# Endonuclease from Metamycoplasmataceae: A Minibinder Studied Variant by Variant

Target, an endonuclease from Metamycoplasmataceae (possibly one domain of it): MLEKQLQNKVKRILNKHRISYIKIAGGEFQRSGIADLLIFNHFHSYALELKSDFHKSKPKALQVLQASHYASNLIYLFADLHNIDFILNKIITNQWQILKHYSNKQIEYWKQYWKNKEIKQRKRDEATLSISKGSNQGSK
Starting design, an 80-residue minibinder: MSWEGLTEEEKKEKAKSIATNFELIADAYGYDPKEDVEAILKKGSDKDPEALKNALLAIAEKGKNKEEAKKVVEEMFKNL

Predicted complex (target, then binder):
Amino acid sequence: MLEKQLQNKVKRILNKHRISYIKIAGGEFQRSGIADLLIFNHFHSYALELKSDFHKSKPKALQVLQASHYASNLIYLFADLHNIDFILNKIITNQWQILKHYSNKQIEYWKQYWKNKEIKQRKRDEATLSISKGSNQGSK
Amino acid sequence: MSWEGLTEEEKKEKAKSIATNFELIADAYGYDPKEDVEAILKKGSDKDPEALKNALLAIAEKGKNKEEAKKVVEEMFKNL
């Protein structure tokens, strides 16, 4: 399922349940990187960042940092085709406490994911550099 | 929908992604299936969507909120 098809599904379900939302346009003049949708139900605000499938398209490091920044005021969620029905059901049924906890765990997980990926990349770069330098002299 | 178009590496990544999502959701219900999830991914049952679904349902059965956790697994495989 393409990301746009997923967004259209989300909008259709929110409209069916009369749940208010704002589509966030990409940043021509705007502070970029806040989620695809802001959703409002029962005095709770949700920011929803959509991906088609997390194994193909992961929350970007900047998006995760922004989620962490807004988490004190918004329930910030990353969704793909596998968790979207869970998220929508909990928004519709006002189970905000479950989603707040899930949001905090997602943010923690994705922060660690990008930190680990950055560490692995640095180790590969160091190993490659050592191999290149070893052609003329011993390792340093 | 099947995982037919995916390489073995892509199947492992997709299974890890789904299982991690389940782990994070299950933690919100007050239990941590991390060890059970890691065991499933090591056994290679993660290469077939039905095998992964059944393995996650078995983990969900162990939890305090097993009916809700099983519903979450069903929802996660709904849009394959």

Every structure, contact and change in binding described here is the output of a computational model; none has been measured.

1. The first variant carries one mutation, L to Y at position 24, in helix 1 of the binder. In the parent sequence, here the starting design, L24 packs against Y102, K105, Q106 and Y109 on one helix of the target. Per the run, L to Y at position 24 appears to compromise predicted binding severely, and the parent sequence is kept. The model gives no reliable placement for the variant, so its new contacts cannot be read. One possible reason is that tyrosine brings a polar hydroxyl to a spot where leucine is purely greasy.

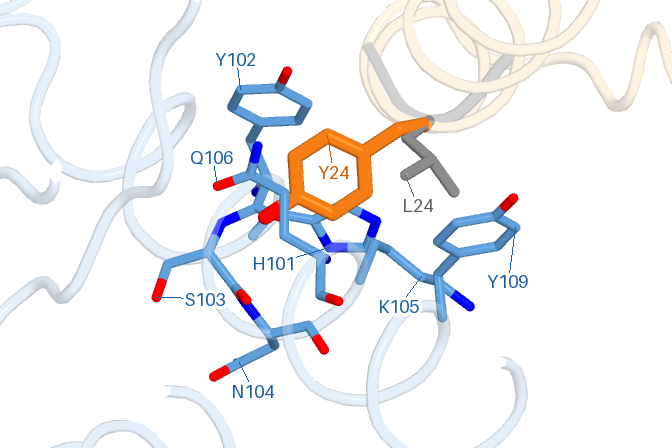
L to Y at position 24 laid onto the parent's pose, near target residues Y102, K105, Q106 and Y109, with the old side chain gray, the new one orange and the target's residues blue. Each close-up shows one of several predicted models, with close polar atoms joined by dashes; the description keeps to bonds found in a majority of the models.

2. The second variant combines N to S at position 21, L to M at position 24 and S to N at position 45. In the parent sequence, N21 in helix 1 packs on the target's F54 and N83 and hydrogen-bonds to Y102; L24 sits one turn further along, against Y102, K105, Q106 and Y109; S45, in a loop, has no lasting contact. Taken together, the three mutations appear to disfavor binding strongly in the prediction, and the parent sequence stands. Again the modelled pose is too uncertain to interpret. Serine is shorter than asparagine and lacks its amide, which may cost contacts, but the trio cannot be separated.

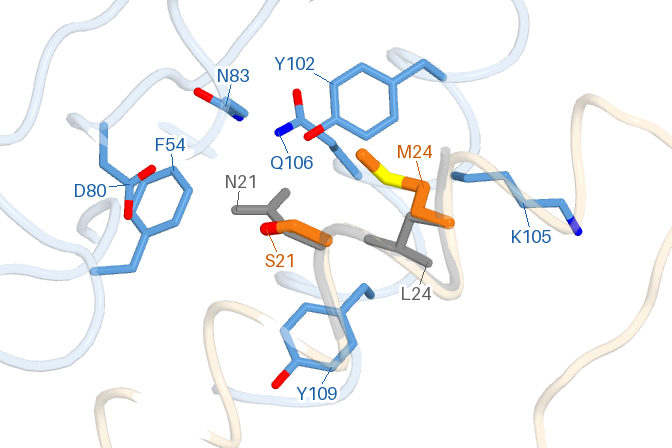
N to S at position 21 and L to M at position 24 laid onto the parent's pose, near target residues F54, N83, Y102 and Q106.

3. This variant joins K to L at position 14, A to Y at position 28 and L to Y at position 80. In the parent sequence, K14 forms a salt bridge with the target's D53 and packs on H55; A28, also in helix 1, packs on H101; L80, in the C-terminal loop, only grazes H82. Affinity for the target after these three mutations: predicted to be much reduced, so none is carried forward. L14 still packs on H55 but, being uncharged, cannot pair with D53. Y28 reaches I98 as well as H101, while Y80 finds no stable partner. The binder shifts on the target, and contacts made by N21, D27 and Y29 disappear. The lost charge pair and the bulk at position 28 may both contribute.

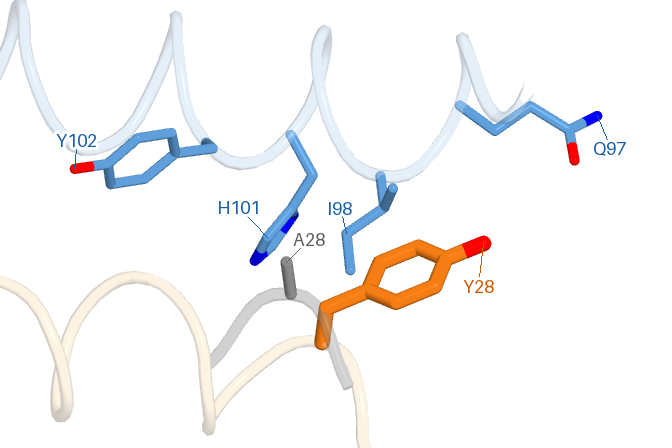
A to Y at position 28, near target residues I98, H101 and Y102.

4. Here the sole mutation is I to L at position 25. In helix 1 of the parent sequence, I25 packs against F86 and Y102, two aromatic residues on different helices of the target. Per the run, I to L at position 25 appears to compromise predicted binding by a wide margin, and isoleucine stays. L25 touches the same two aromatics, but neighbors suffer: N21 no longer packs on N83, D27 on K105 or A28 on H101. Leucine has the same size and greasiness as isoleucine, so the difference probably lies in side-chain shape; the direct contacts alone do not explain it.

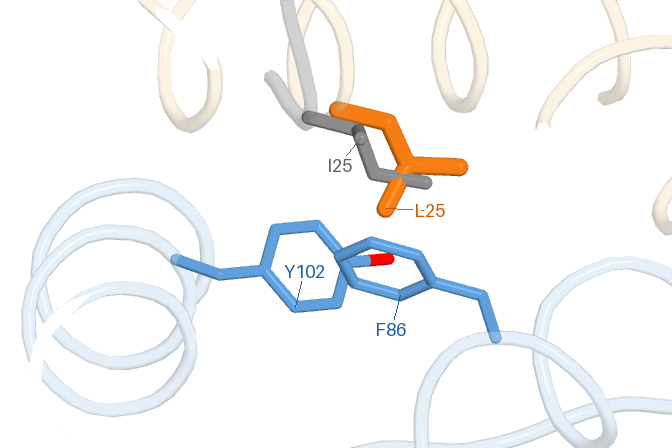
I to L at position 25, near target residues F86 and Y102.

5. The next variant places a different side chain at the same position: I to F at 25. The parent residue is still I25, set against the target's F86 and Y102. Taken on its own, I to F at position 25 appears to disfavor binding heavily in the prediction, and the parent sequence is unchanged. F25 packs on both aromatics and on N83 besides, while N21 gives up its own packing on N83. The larger ring may crowd its neighbor, and a longer list of contacts does not mean a better fit.

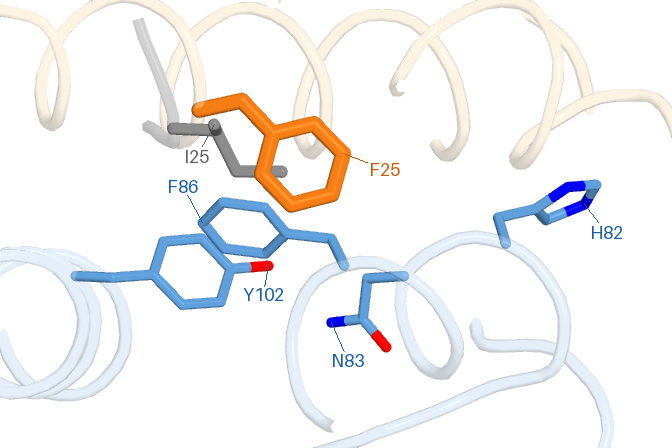
I to F at position 25, near target residues N83, F86 and Y102.

6. Position 25 is changed once more, this time from I to E. The side chain being replaced is the greasy one between the target's F86 and Y102. Affinity for the target after I to E at position 25: predicted to be greatly reduced. The parent sequence remains in place. No trustworthy pose emerges for the variant. The likely reason is polarity, since a charged carboxylate is poorly suited to a place lined by aromatic rings.

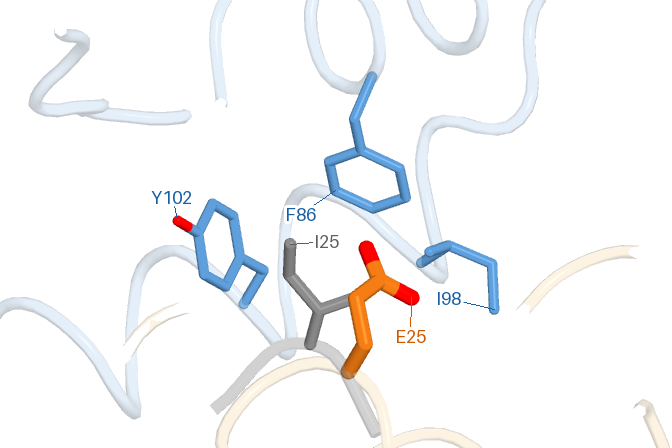
I to E at position 25 laid onto the parent's pose, near target residues F86, I98 and Y102.

7. This variant has I to T at position 18, earlier in helix 1. In the parent sequence, I18 packs on the target's H82, a loop residue. Per the run, I to T at position 18 appears to compromise predicted binding, and the effect is large; isoleucine is retained. T18 makes only marginal contact with H82, and V72, over on helix 4, loses its packing on F86. Threonine is smaller and more polar than isoleucine, which plausibly weakens the greasy contact here.

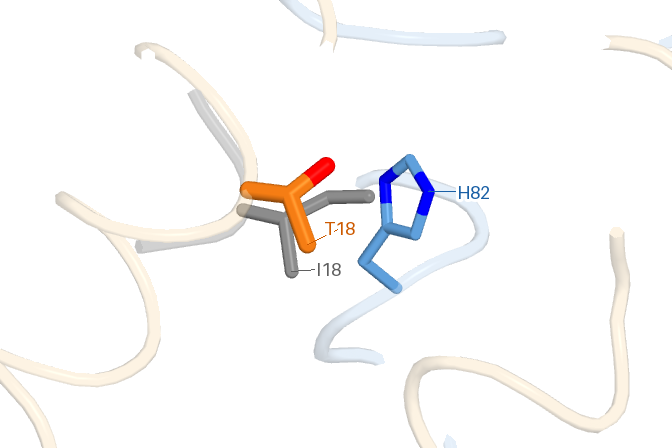
I to T at position 18, near target residue H82.

8. Three mutations come together: I to E at position 25, Y to F at position 29 and E to Q at position 75. In the parent sequence, I25 packs on the target's F86 and Y102; Y29 packs on F86 and I98 and hydrogen-bonds to K90; E75, in helix 4, packs on D85 and hydrogen-bonds to N89. Taken as a set, these mutations appear to disfavor binding strongly in the prediction, and all three are dropped. E25 is still modelled against F86 and Y102, but F29 keeps only F86, Q75 keeps only D85, and A28 loses H101. A charge among aromatics fits the poor result, though the share of each mutation is unknown.

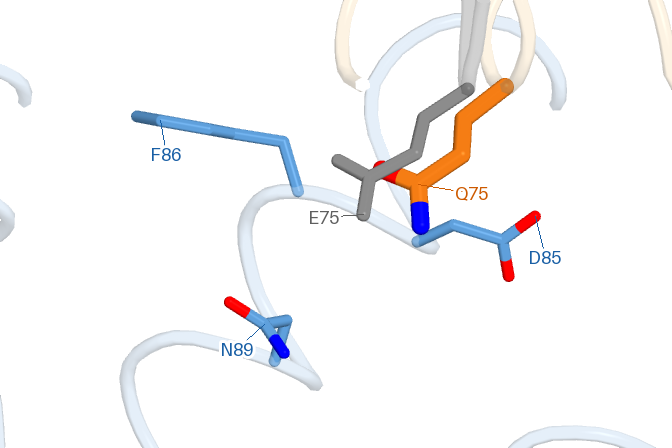
E to Q at position 75, near target residues D85, F86 and N89.

9. The mutation here is E to V at position 10, near the start of helix 1. In the parent sequence, E10 has no more than a glancing contact with the target's H55. Affinity for the target after E to V at position 10: predicted to be essentially unchanged, and the parent sequence is kept. V10 has the same slight contact with H55. A side chain at the fringe of the interface probably has little influence, whether charged or greasy.

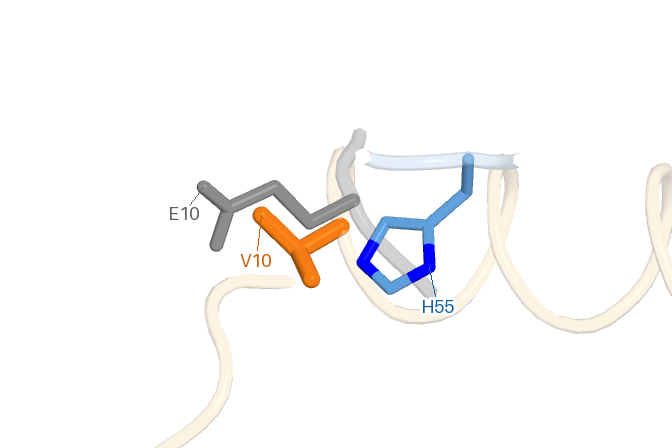
E to V at position 10, near target residue H55.

10. This variant has L to V at position 6, Y to F at position 29 and K to L at position 78. In the parent sequence, L6, in the N-terminal loop, packs on the target's H55; Y29 packs on F86 and I98 and hydrogen-bonds to K90; K78, in the C-terminal loop, lies at the edge of D85. Per the run, the three mutations together appear to be neutral for predicted binding, so the parent sequence stays. V6 loses H55. F29 keeps both greasy partners but, without a hydroxyl, not the hydrogen bond. L78 now packs on D85, and N79 gains M1. Small losses and gains may cancel, or none may matter much.

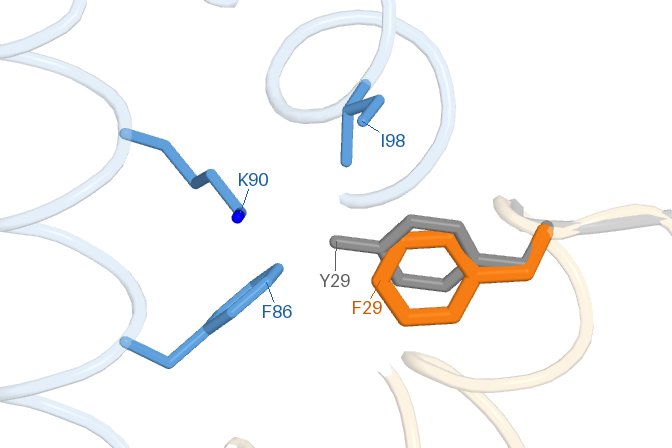
Y to F at position 29, near target residues F86, K90 and I98.

11. A single mutation in helix 4 follows, E to R at position 68. In the parent sequence, E68 forms a salt bridge with the target's K90. Taken on its own, E to R at position 68 appears to disfavor binding, with a large predicted loss, and glutamate is kept. R68 has no lasting contact with the target. The inference is simple: an attractive charge pair is replaced by two positive charges that repel.

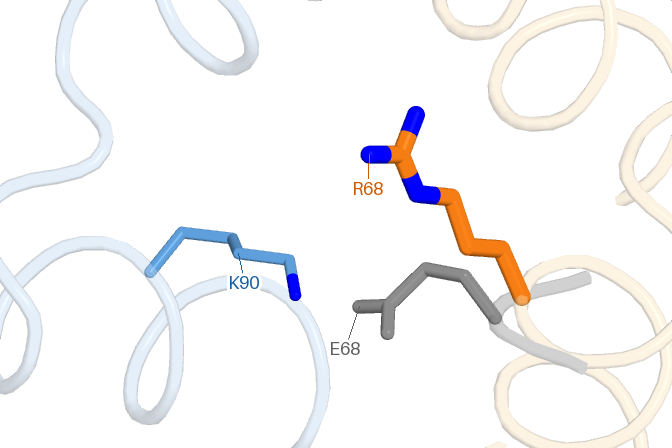
E to R at position 68, near target residue K90.

12. Position 21 in helix 1 is revisited alone, with N to Q. In the parent sequence, N21 packs on the target's F54 and N83 and hydrogen-bonds to Y102. Affinity for the target after N to Q at position 21: predicted to be improved. This variant becomes the new parent sequence. Q21 still packs on F54 and bonds to Y102, gives up N83, and adds a hydrogen bond to Q106. Glutamine has the same amide on a longer chain, and that extra reach probably allows the second bond.

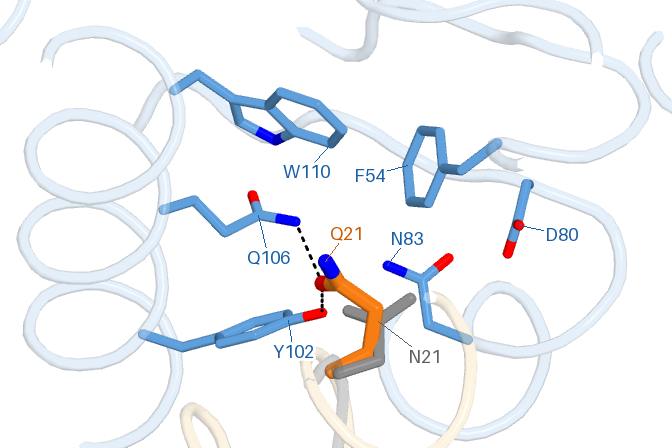
N to Q at position 21, near target residues F54, N83, Y102 and Q106.

13. Built on the Q21 parent, this variant has W to F at position 3, L to F at position 24 and G to A at position 63. W3 and G63 are loop residues without lasting target contacts, whereas L24 packs on Y102, K105, Q106 and Y109. Per the run, the trio appears to be neutral for predicted binding, and the parent sequence is not replaced. F24 keeps all four of leucine's partners, while F3 and A63 still touch nothing steadily; A28 gains I98. An aromatic ring without a polar group seems acceptable at position 24, at least in this company.

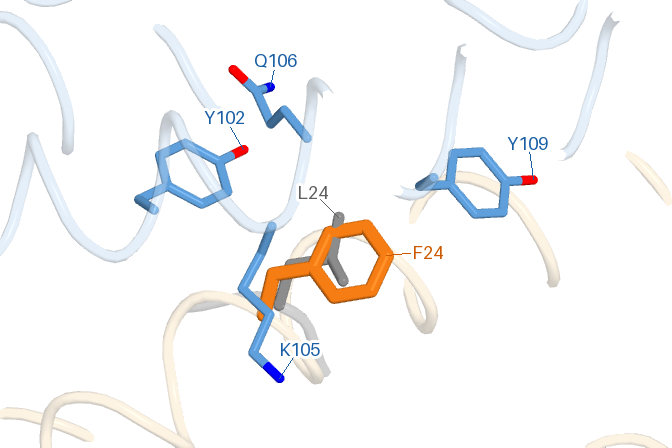
L to F at position 24, near target residues Y102, K105, Q106 and Y109.

14. The next variant combines I to L at position 25, A to L at position 28 and N to K at position 79. In the parent sequence, I25 packs on the target's F86 and Y102, and A28 on H101. N79, in the C-terminal loop, hydrogen-bonds to K9, D85 and the backbone of L81, and also packs on L81. Taken as a set, the mutations appear to disfavor binding in the prediction, and the parent sequence holds. L25 keeps its partners and L28 adds I98, but K79 loses every steady contact and Y29 loses F86, K90 and I98. Lysine near the target's K9 may be unwelcome, although the separate contributions cannot be told apart.

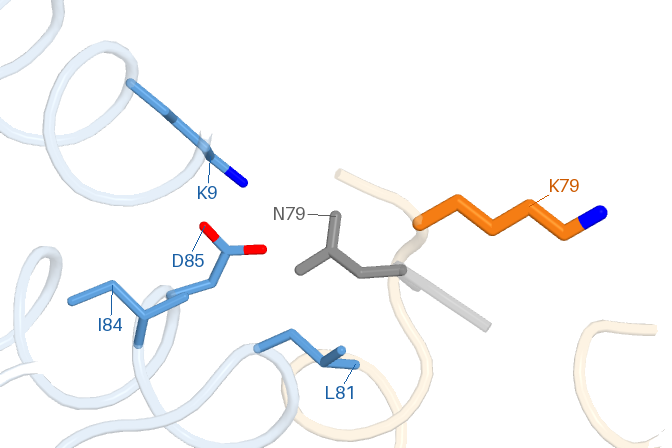
N to K at position 79, near target residues K9, L81 and D85.

15. One mutation is made in helix 4, V to I at position 72. In the parent sequence, V72 packs on the target's F86. Affinity for the target after V to I at position 72: predicted to be about unchanged, and valine stays for now. I72 packs on F86 just as valine does, while Y29 loses its hydrogen bond to K90. The two side chains are similarly greasy and differ by one carbon, which fits the small effect.

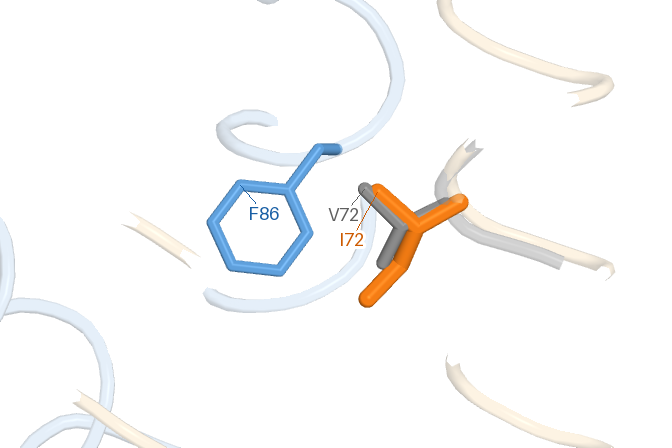
V to I at position 72, near target residue F86.

16. V to I at position 72 returns, now with P to A at position 33 and K to S at position 78. In the parent sequence, P33 is a loop residue away from the target, V72 packs on F86, and K78 scarcely meets D85. Per the run, the three mutations together appear to boost predicted binding, and all are carried into a new parent sequence. I72 keeps F86, S78 hydrogen-bonds to D85, and A28 gains Y102; A33 still has no lasting contact. Since V to I alone makes little difference, the gain probably needs one or both of the others. The new bond to D85 is a plausible contributor, not a proven one.

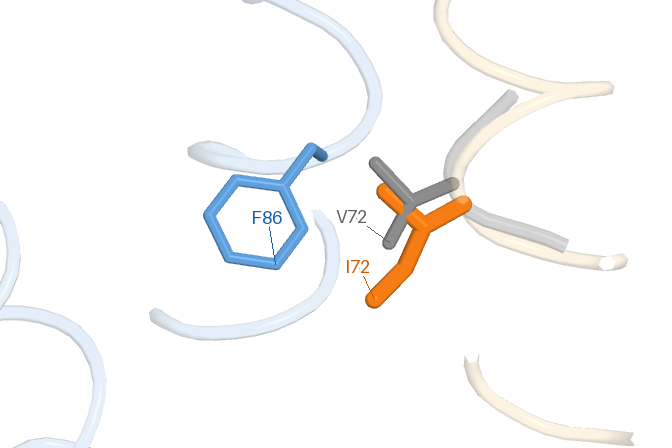
V to I at position 72 in the triple variant, near target residue F86.

17. This variant has S to T at position 17, T to V at position 20 and M to N at position 76. In the parent sequence, S17 lightly touches the target's D53, F54 and H55, and T20 packs on Y109. M76, in helix 4, packs on H82 and hydrogen-bonds to it through its own backbone. Taken together, the mutations appear to disfavor binding by a large predicted margin, and the parent sequence is retained. T17 packs on F54, V20 keeps Y109, and N76 packs on H82 and hydrogen-bonds to its side chain and backbone. E13 even gains a salt bridge with K58, but E75 and S78 both lose D85. Trading greasy methionine for polar asparagine may hurt, yet the contacts do not settle the matter.

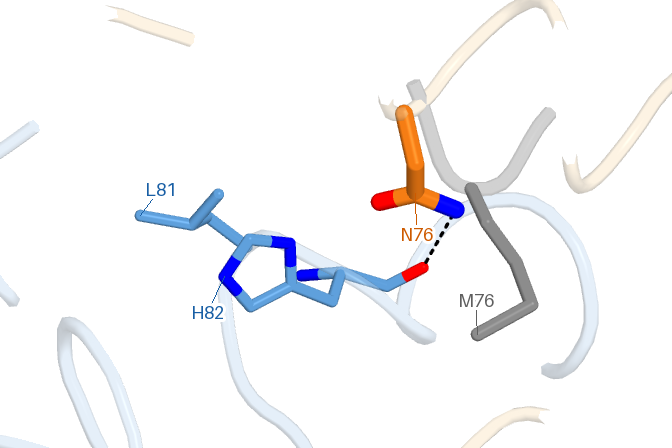
M to N at position 76, near target residues L81 and H82.

The best design overall is therefore the parent sequence of that last comparison, with Q21, A33, I72 and S78. It is predicted to bind far better than the starting design: MSWEGLTEEEKKEKAKSIATQFELIADAYGYDAKEDVEAILKKGSDKDPEALKNALLAIAEKGKNKEEAKKIVEEMFSNL

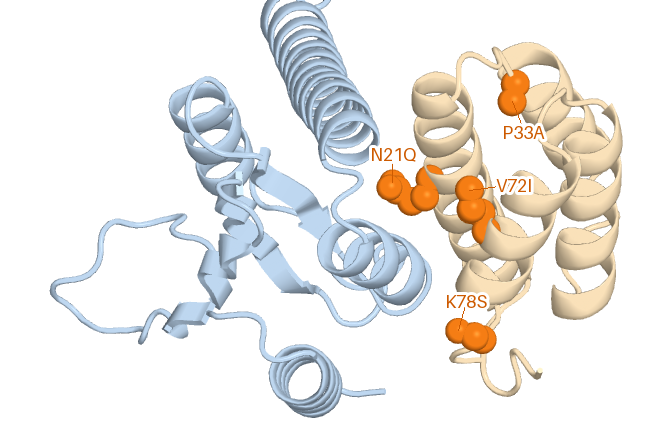
The whole final complex, with the target pale blue, the binder pale orange and the side chains that differ from the start shown as orange spheres.

**What this target wants from a binder**

The predictions favor a binder whose first helix lays a greasy strip against the target's F86, Y102 and Y109, with polar and charged groups around it. Position 25 is the most exacting: isoleucine is favored, and leucine, phenylalanine and glutamate each fare far worse alone. Position 18 wants a greasy side chain against H82, and threonine is a poor substitute. Position 24 suits leucine; phenylalanine is tolerated in a mixed variant, but tyrosine is not. At position 72, valine and isoleucine serve about equally well against F86.

Charge and reach matter around that strip. Position 68 needs an acid facing K90, and arginine should be avoided. Position 21 favors glutamine, which is long enough to reach both Y102 and Q106. K14, paired with D53, is worth keeping, although its loss is tested only alongside other changes.

Other lessons are looser. A small residue at position 28 looks prudent, since tyrosine and leucine appear there only in losing combinations. Position 29 seems to need its aromatic ring more than its hydroxyl. Serine at 78 and asparagine at 79 both engage D85 in the best design, but neither is tested alone, and the same holds for M76 against H82. The edge near H55 is forgiving at position 10. Above all, the predictions favor judging a mutation by how its neighbors settle as well as by the contacts it gains.